# Side-chain replacements in a minibinder against a bacterial DUF4279 domain-containing protein

The target was a bacterial DUF4279 domain-containing protein.

Target sequence: MSYMLHYDGEPELVLSFMLSGDDLDPVLITEMLGHEPDEAWKKGDPWREEPGSRLRRRPPHMFGRWAILPRCSRHDPFETQVTQLLEQLEALPPVLAELTRTYTATISVGYASGEENIQFWLDSSAMQRLARLNLAIWFDIYATANASDDGNTEDT

Starting binder sequence: SVRQELLFLQLRFEFAEFLVKKSGGIMQKAFNKVKDKVFSHVRKVQNGELTDEEILKTVKELKKDTKDVIIGVMKAR

Here is the predicted structure of the unmutated complex.
Amino acid sequence: MSYMLHYDGEPELVLSFMLSGDDLDPVLITEMLGHEPDEAWKKGDPWREEPGSRLRRRPPHMFGRWAILPRCSRHDPFETQVTQLLEQLEALPPVLAELTRTYTATISVGYASGEENIQFWLDSSAMQRLARLNLAIWFDIYATANASDDGNTEDT
Amino acid sequence: SVRQELLFLQLRFEFAEFLVKKSGGIMQKAFNKVKDKVFSHVRKVQNGELTDEEILKTVKELKKDTKDVIIGVMKAR
């Protein structure tokens, strides 16, 4: 397979919804919601890693997690991905609203762009839907790789 | 809170891991050093070896180290 590494200034945008907590049992969450997670573990589960890792021991996970990803392209706009994730969450049983108030419920957003100017949009409908589910959004945004480096323009 | 800061470190670390993997290993050596430090820190926290102040100080340092990996991947592409 020919692999194209092409970074034409196209951003990397990763969204996920997650429930986190010390007492989170992902098997129970799956049963209550009737929906398989994309990622899940209990507090104390070993971190998974590739065979042959040089790490002698892996620490246990510090938090339980139950997580799903939006069922759309990672190249879709932020607003599209949030809306898709909200539709997926709203299709789950009403007990979800109890779970988002029992555990830490977060949409995490990692965003790396080659552009200095980044714009996101959430309308009031999206905000109301997030609030109804007791969701927070965590953003970790990297707009440019080298904007502040030019205090010393030559690094030869 | 301490627990929130630990969660946020983990989320940044996972994003860095994604970017390193997607790039075909750009910054892999630097990421592996950060991974070793993060796992060591997590182990110390779980063993009760650190005060809250020590945890927060180290989390701040590791978040910066992880940021440097992310920035390094972006620069190299």

All structures here were computed, and every statement about binding rests on a prediction of the interface rather than a measurement.

## Leucine in place of Phe39

The mutant with leucine at binder position 39, in helix 2, came out behind in the prediction. Phenylalanine had rested against target Arg58 and Pro59. Leucine kept Pro59 but exchanged Arg58 for Arg57, and binder Val45 lost contact with target Met62. Altered packing along this loop may explain the setback. The starting design remained the parent sequence.

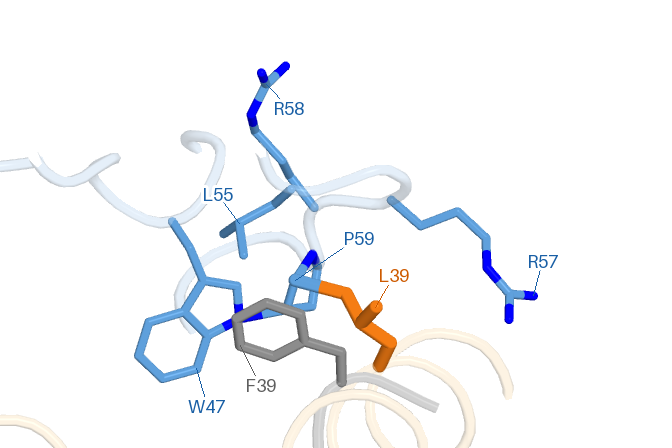
Leucine in place of Phe39 near target Arg57, Arg58 and Pro59, with the old side chain gray, the new one orange and target residues blue. The close-ups each come from a single predicted structure, whose polar contacts are dashed; the text follows the consensus of the predictions, so the two can differ.

## Lysine in place of Phe18, glutamate in place of Lys35

Together, these binder replacements were predicted to improve binding. In helix 1, Lys18 kept the ring's contact with target Val14 but gave up Glu12 and Arg74. In helix 2, Lys35 had only grazed target Leu55, whereas glutamate formed salt bridges with Arg54 and Arg58. Binder Phe13 and Asn32 also gained contacts with those arginines.

Putting a negative charge beside two positive ones is a plausible source of the gain, although neither replacement was tested alone. This mutant became the parent sequence.

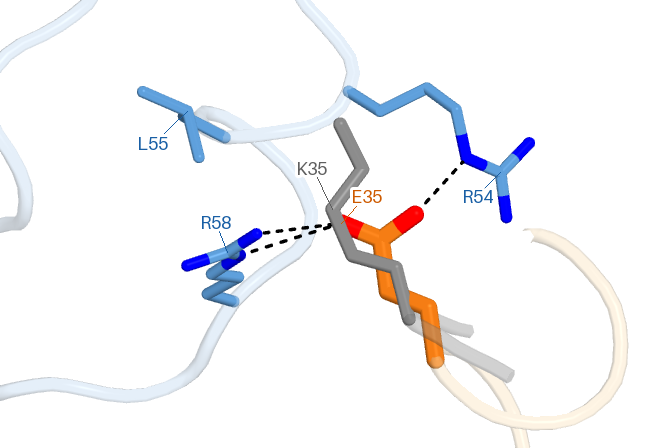
Glutamate in place of Lys35, with target Arg54, Leu55 and Arg58.

## Glutamate in place of Lys18, asparagine in place of Lys22

Predicted affinity held steady with these two replacements in binder helix 1. Glu18 only brushed target Val14, against which lysine had packed. Asn22 removed a positive charge near target Arg74 but found no lasting partner. Neither was kept.

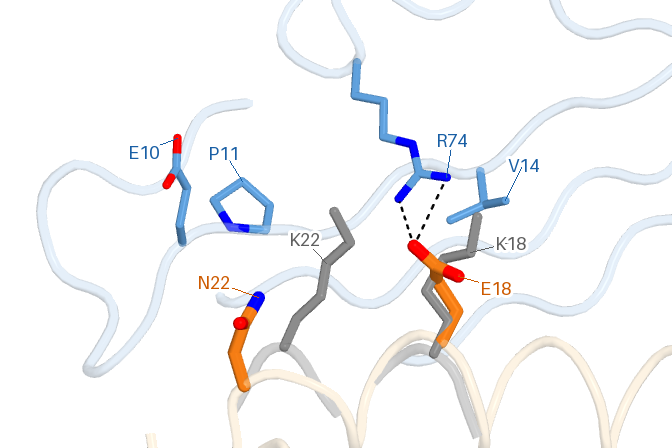
Glu18 and Asn22 replacing two binder lysines, with target Val14 and Arg74.

## Phenylalanine in place of Leu19, alanine in place of Lys64

This mutant finished level with the parent sequence in the prediction. The larger ring at binder position 19 kept leucine's contact with target Ala112 and also reached Tyr7 and Glu12, to no evident benefit. Position 64, in helix 3, had no steady target contact with either side chain.

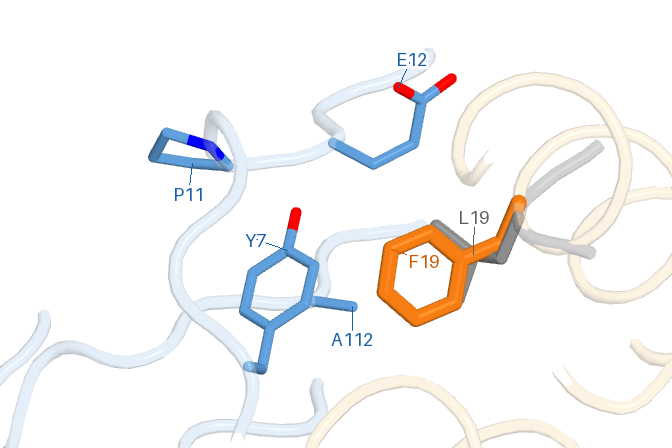
Phenylalanine in place of Leu19, with target Tyr7, Glu12 and Ala112.

## Tyrosine in place of both Phe8 and Leu11

Two tyrosines in binder helix 1 left predicted binding about the same. Tyr8 lay against target Trp138, as phenylalanine had. Tyr11 kept leucine's contacts with target Met18 and Trp138 and added Thr106 and Ser108. These strands apparently had room for a larger residue without rewarding it.

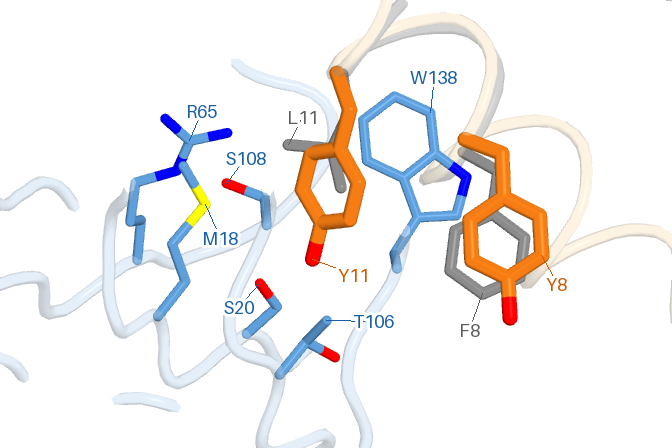
Binder Tyr8 and Tyr11, with target Met18, Thr106, Ser108 and Trp138.

## Arginine in place of Phe8

Arginine at binder position 8 made little difference to predicted affinity. It packed against target Trp138 just as the ring had. Arginine's long chain and flat, charged tip can both lie on an aromatic surface, which may explain the tolerance.

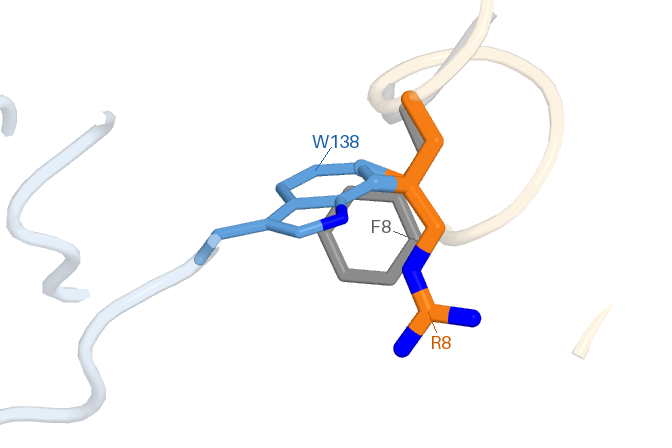
Arginine in place of Phe8, beside target Trp138.

## Aspartate in place of Glu35, tryptophan in place of Phe39

The prediction placed this helix 2 mutant alongside the parent sequence. The shorter Asp35 lost glutamate's packing against target Arg54 but preserved the salt bridges to Arg54 and Arg58. Trp39 covered target Trp47, Arg58 and Pro59, as phenylalanine did by this stage. Both replacements conserved the local chemistry.

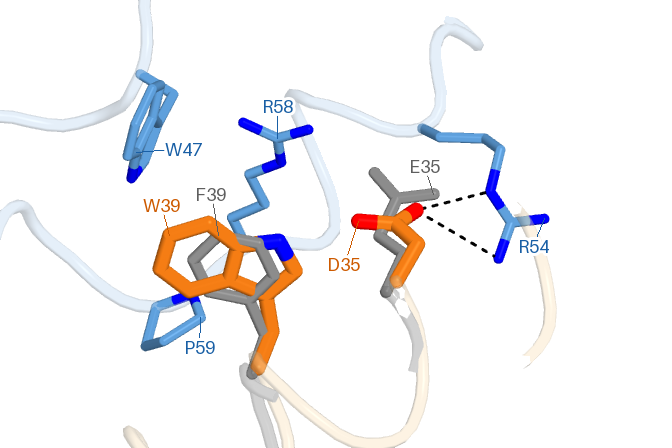
Binder Asp35 and Trp39, with target Trp47, Arg54, Arg58 and Pro59.

## Serine in place of Glu14

With serine at binder position 14, predicted binding was essentially unchanged. Glutamate had formed a salt bridge with target Arg65 while sitting near the like-charged target Glu39. Serine engaged neither, so the lost attraction and the relieved repulsion may have cancelled.

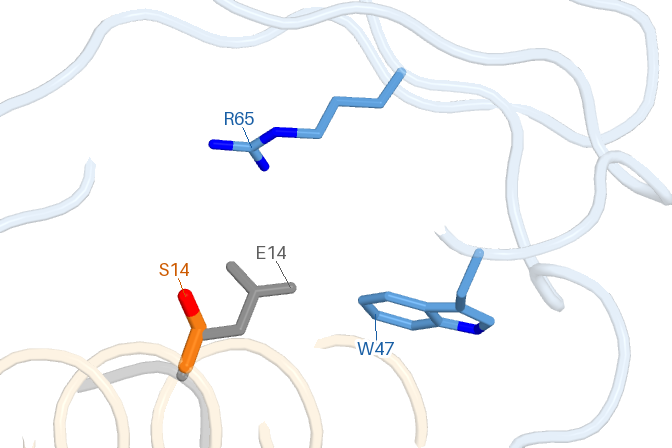
Serine in place of Glu14, with target Trp47 and Arg65.

## Asparagine in place of Glu17

Asparagine at position 17 of binder helix 1 was predicted to weaken binding. Glutamate had made a salt bridge with target Arg58, which the shorter, neutral amide scarcely reached. Binder Phe13, Glu35 and Phe39 also lost packing against target Arg58, Arg54 and Trp47, respectively. The salt bridge may therefore have helped organize the surrounding contacts. Glu17 was retained.

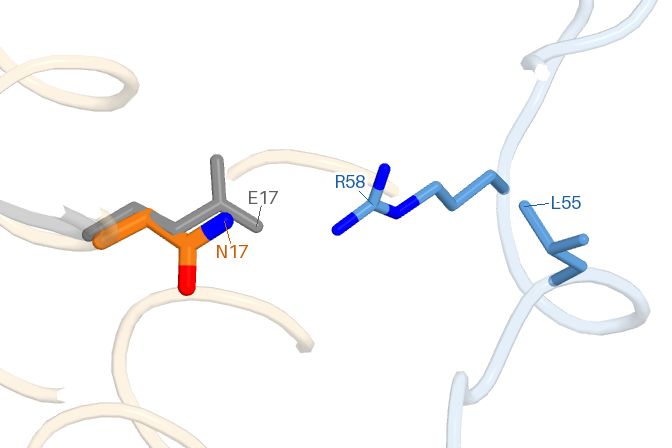
Asparagine in place of Glu17, with target Leu55 and Arg58.

## Asparagine in place of Val42

This replacement in binder helix 2 neither raised nor lowered predicted affinity appreciably. Valine had touched target Pro59 and Met62, while asparagine kept only Met62. Binder Gln10 gained a contact with target Trp47, perhaps compensating.

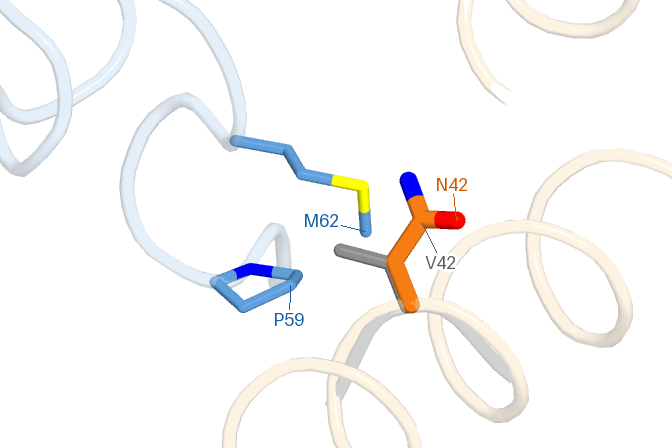
Asparagine in place of Val42, with target Pro59 and Met62.

## Alanine in place of Lys22, arginine in place of Lys75

The pair came out even with the parent sequence in the prediction. Binder Ala22 shed the positive charge near target Arg74 and touched target Tyr7. In helix 3, Lys75 had packed against target Ser148, whereas arginine merely skimmed Asn146. Neither replacement was carried forward.

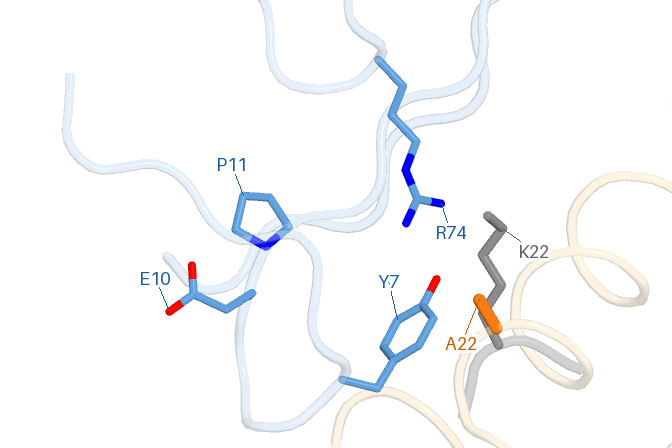
Alanine in place of Lys22, with target Tyr7 and Arg74.

## Arginine in place of Lys22

Predicted affinity increased with arginine at binder position 22. Lysine had sat near target Arg74 without a stabilizing partner in the parent sequence. Arginine remained near that like charge but packed against it, formed a salt bridge with target Glu12 and hydrogen-bonded to the backbone of Leu13. Nearby, binder Met74 traded target Tyr142 for Glu12 and Thr144, and Leu19 lost target Ala112.

Arginine's guanidinium group can donate several hydrogen bonds and stack on another arginine. That may be why it helped where mutants carrying asparagine or alanine had not. This became the parent sequence.

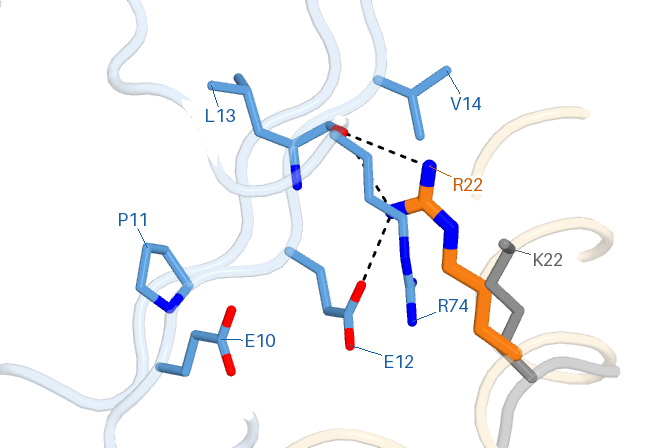
Arginine in place of Lys22, with target Glu12, Leu13 and Arg74.

## Aspartate in place of Lys60

Reversing this charge in binder helix 3 had no clear effect on predicted binding. Neither side chain made a lasting contact with the target, consistent with a position outside the interface.

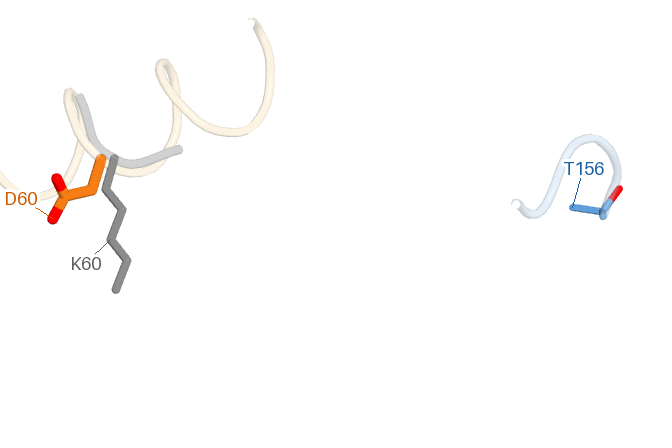
Aspartate in place of Lys60, with target Thr156.

## Asparagine in place of Phe39, leucine in place of Lys75

In the prediction, this mutant roughly matched the parent sequence. Binder Asn39 kept target Arg58 and Pro59 but lost Trp47. Leu75 gave up lysine's contact with target Ala147 and only grazed Thr144.

A ring at position 39 was thus not essential in this setting. Unlike the earlier leucine, asparagine preserved the Arg58 contact, but the parent sequence had also changed in between.

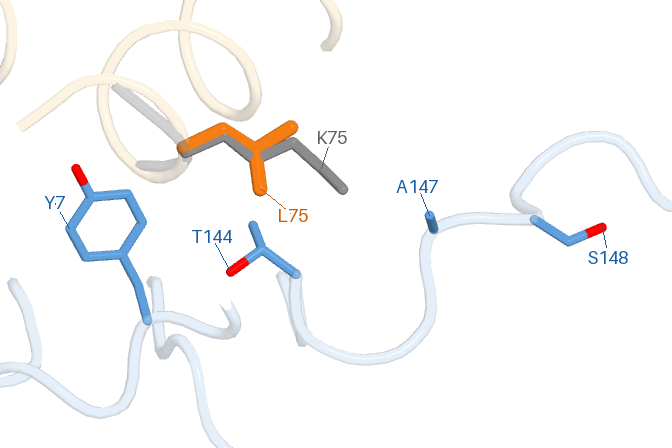
Leucine in place of Lys75, with target Thr144 and Ala147.

## Glutamate in place of Leu11

Predicted affinity stayed about level with an acid at binder position 11. Glutamate retained leucine's packing against target Met18 and Trp138, adding a salt bridge to Arg65 and a hydrogen bond to Ser108. Those bonds may only have repaid the cost of drawing a charge out of water.

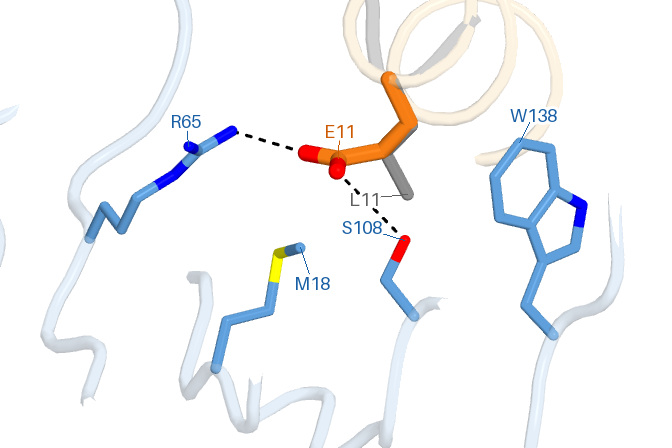
Glutamate in place of Leu11, with target Met18, Arg65, Ser108 and Trp138.

## Methionine in place of Leu11, lysine in place of Arg12

These replacements in binder helix 1 were neutral in the prediction. Met11 added target Ser108 to leucine's contacts. Lys12 reproduced arginine's salt bridge with target Asp140 and hydrogen bond with Tyr142, and also packed against Trp138 and Asp140. The existing interactions largely survived.

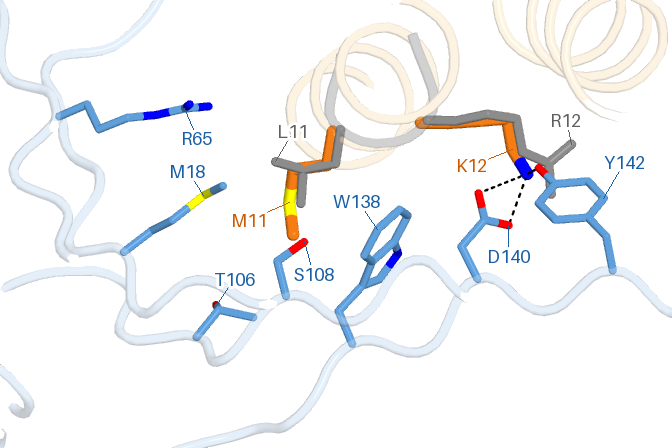
Binder Met11 and Lys12, with target Met18, Ser108, Trp138, Asp140 and Tyr142.

## Tyrosine in place of Glu17

Tyrosine at binder position 17 was predicted to impair binding. It packed against and hydrogen-bonded to target Glu50, but the salt bridge to Arg58 disappeared, along with binder Phe13's contact there. Asparagine had incurred both losses too, suggesting that this position needed a negative charge. Glu17 stayed.

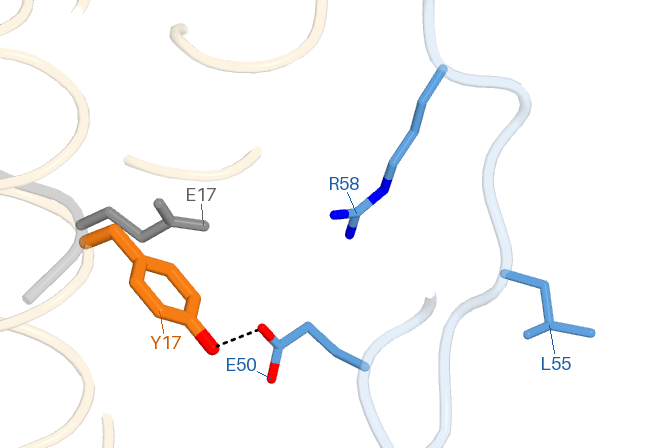
Tyrosine in place of Glu17, with target Glu50 and Arg58.

## Phenylalanine in place of Asn32

A ring at position 32 of binder helix 2 left predicted binding much as it was. Packing against target Arg54 persisted, while a backbone hydrogen bond to it was lost, as was binder Glu35's packing there. Those interactions appeared dispensable.

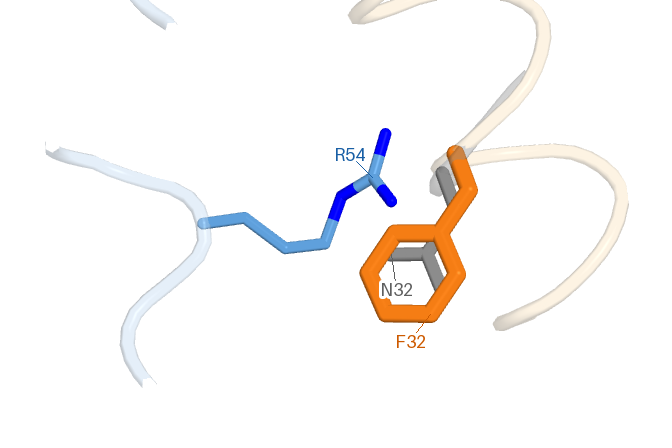
Phenylalanine in place of Asn32, beside target Arg54.

## Serine in place of Arg12, aspartate in place of Asn32

This mutant tied with the parent sequence in the prediction. Binder Ser12 hydrogen-bonded to target Asp140 but lost arginine's salt bridge and its bond to Tyr142. Asp32 exchanged the backbone hydrogen bond with target Arg54 for a salt bridge. A loss and a gain may have balanced, or both may have mattered little. Neither was kept.

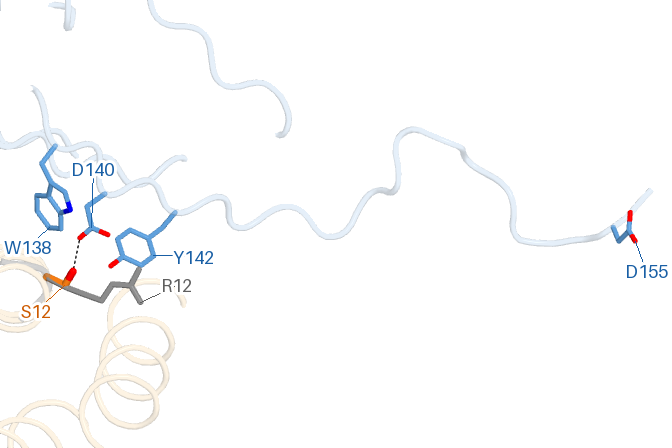
Serine in place of Arg12, with target Asp140 and Tyr142.

## The final design

The best design carried lysine in place of Phe18, arginine in place of Lys22 and glutamate in place of Lys35. It came out far ahead of the starting design in the prediction, with a confidently modelled interface.

Final binder sequence: SVRQELLFLQLRFEFAEKLVKRSGGIMQKAFNKVEDKVFSHVRKVQNGELTDEEILKTVKELKKDTKDVIIGVMKAR

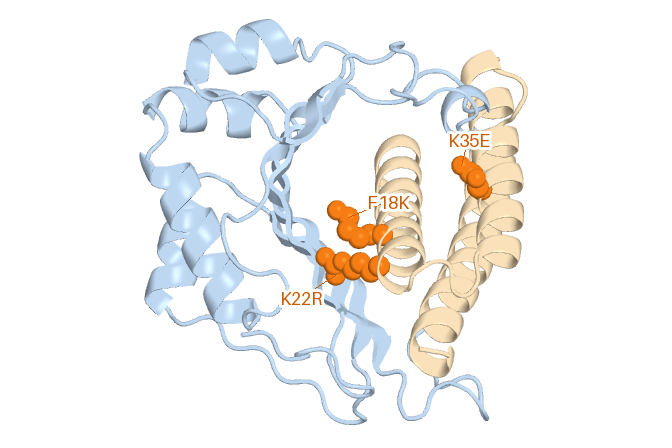
The final complex, with the target pale blue, the binder pale orange and the side chains that differ from the start shown as orange spheres.

## What this target wants from a binder

The predictions favored acids facing target Arg54 and Arg58. The evidence was clearest for binder Glu17. Glutamate or aspartate suited position 35, though that benefit was never separated from Lys18's. At position 22 they favored arginine, linking target Glu12, Leu13 and Arg74.

Much of the modelled packing came from nonpolar binder residues that were never varied: Leu6 and Leu7 against target Phe63, Phe15 across the strands bearing Val14, Ala112 and Tyr142, and Ile70 and Ile71 against Tyr142. Binder positions 8 and 11, against target Trp138, accepted varied side chains that preserved the packing. Position 39 tolerated phenylalanine, tryptophan or asparagine, each touching target Arg58 and Pro59.

The predictions argued against removing the charge at position 17 and against leucine at 39, at least in the starting design. All three replacements that lowered predicted affinity cost a contact with target Arg58, while extra contacts at positions 11 and 19 brought no clear gain.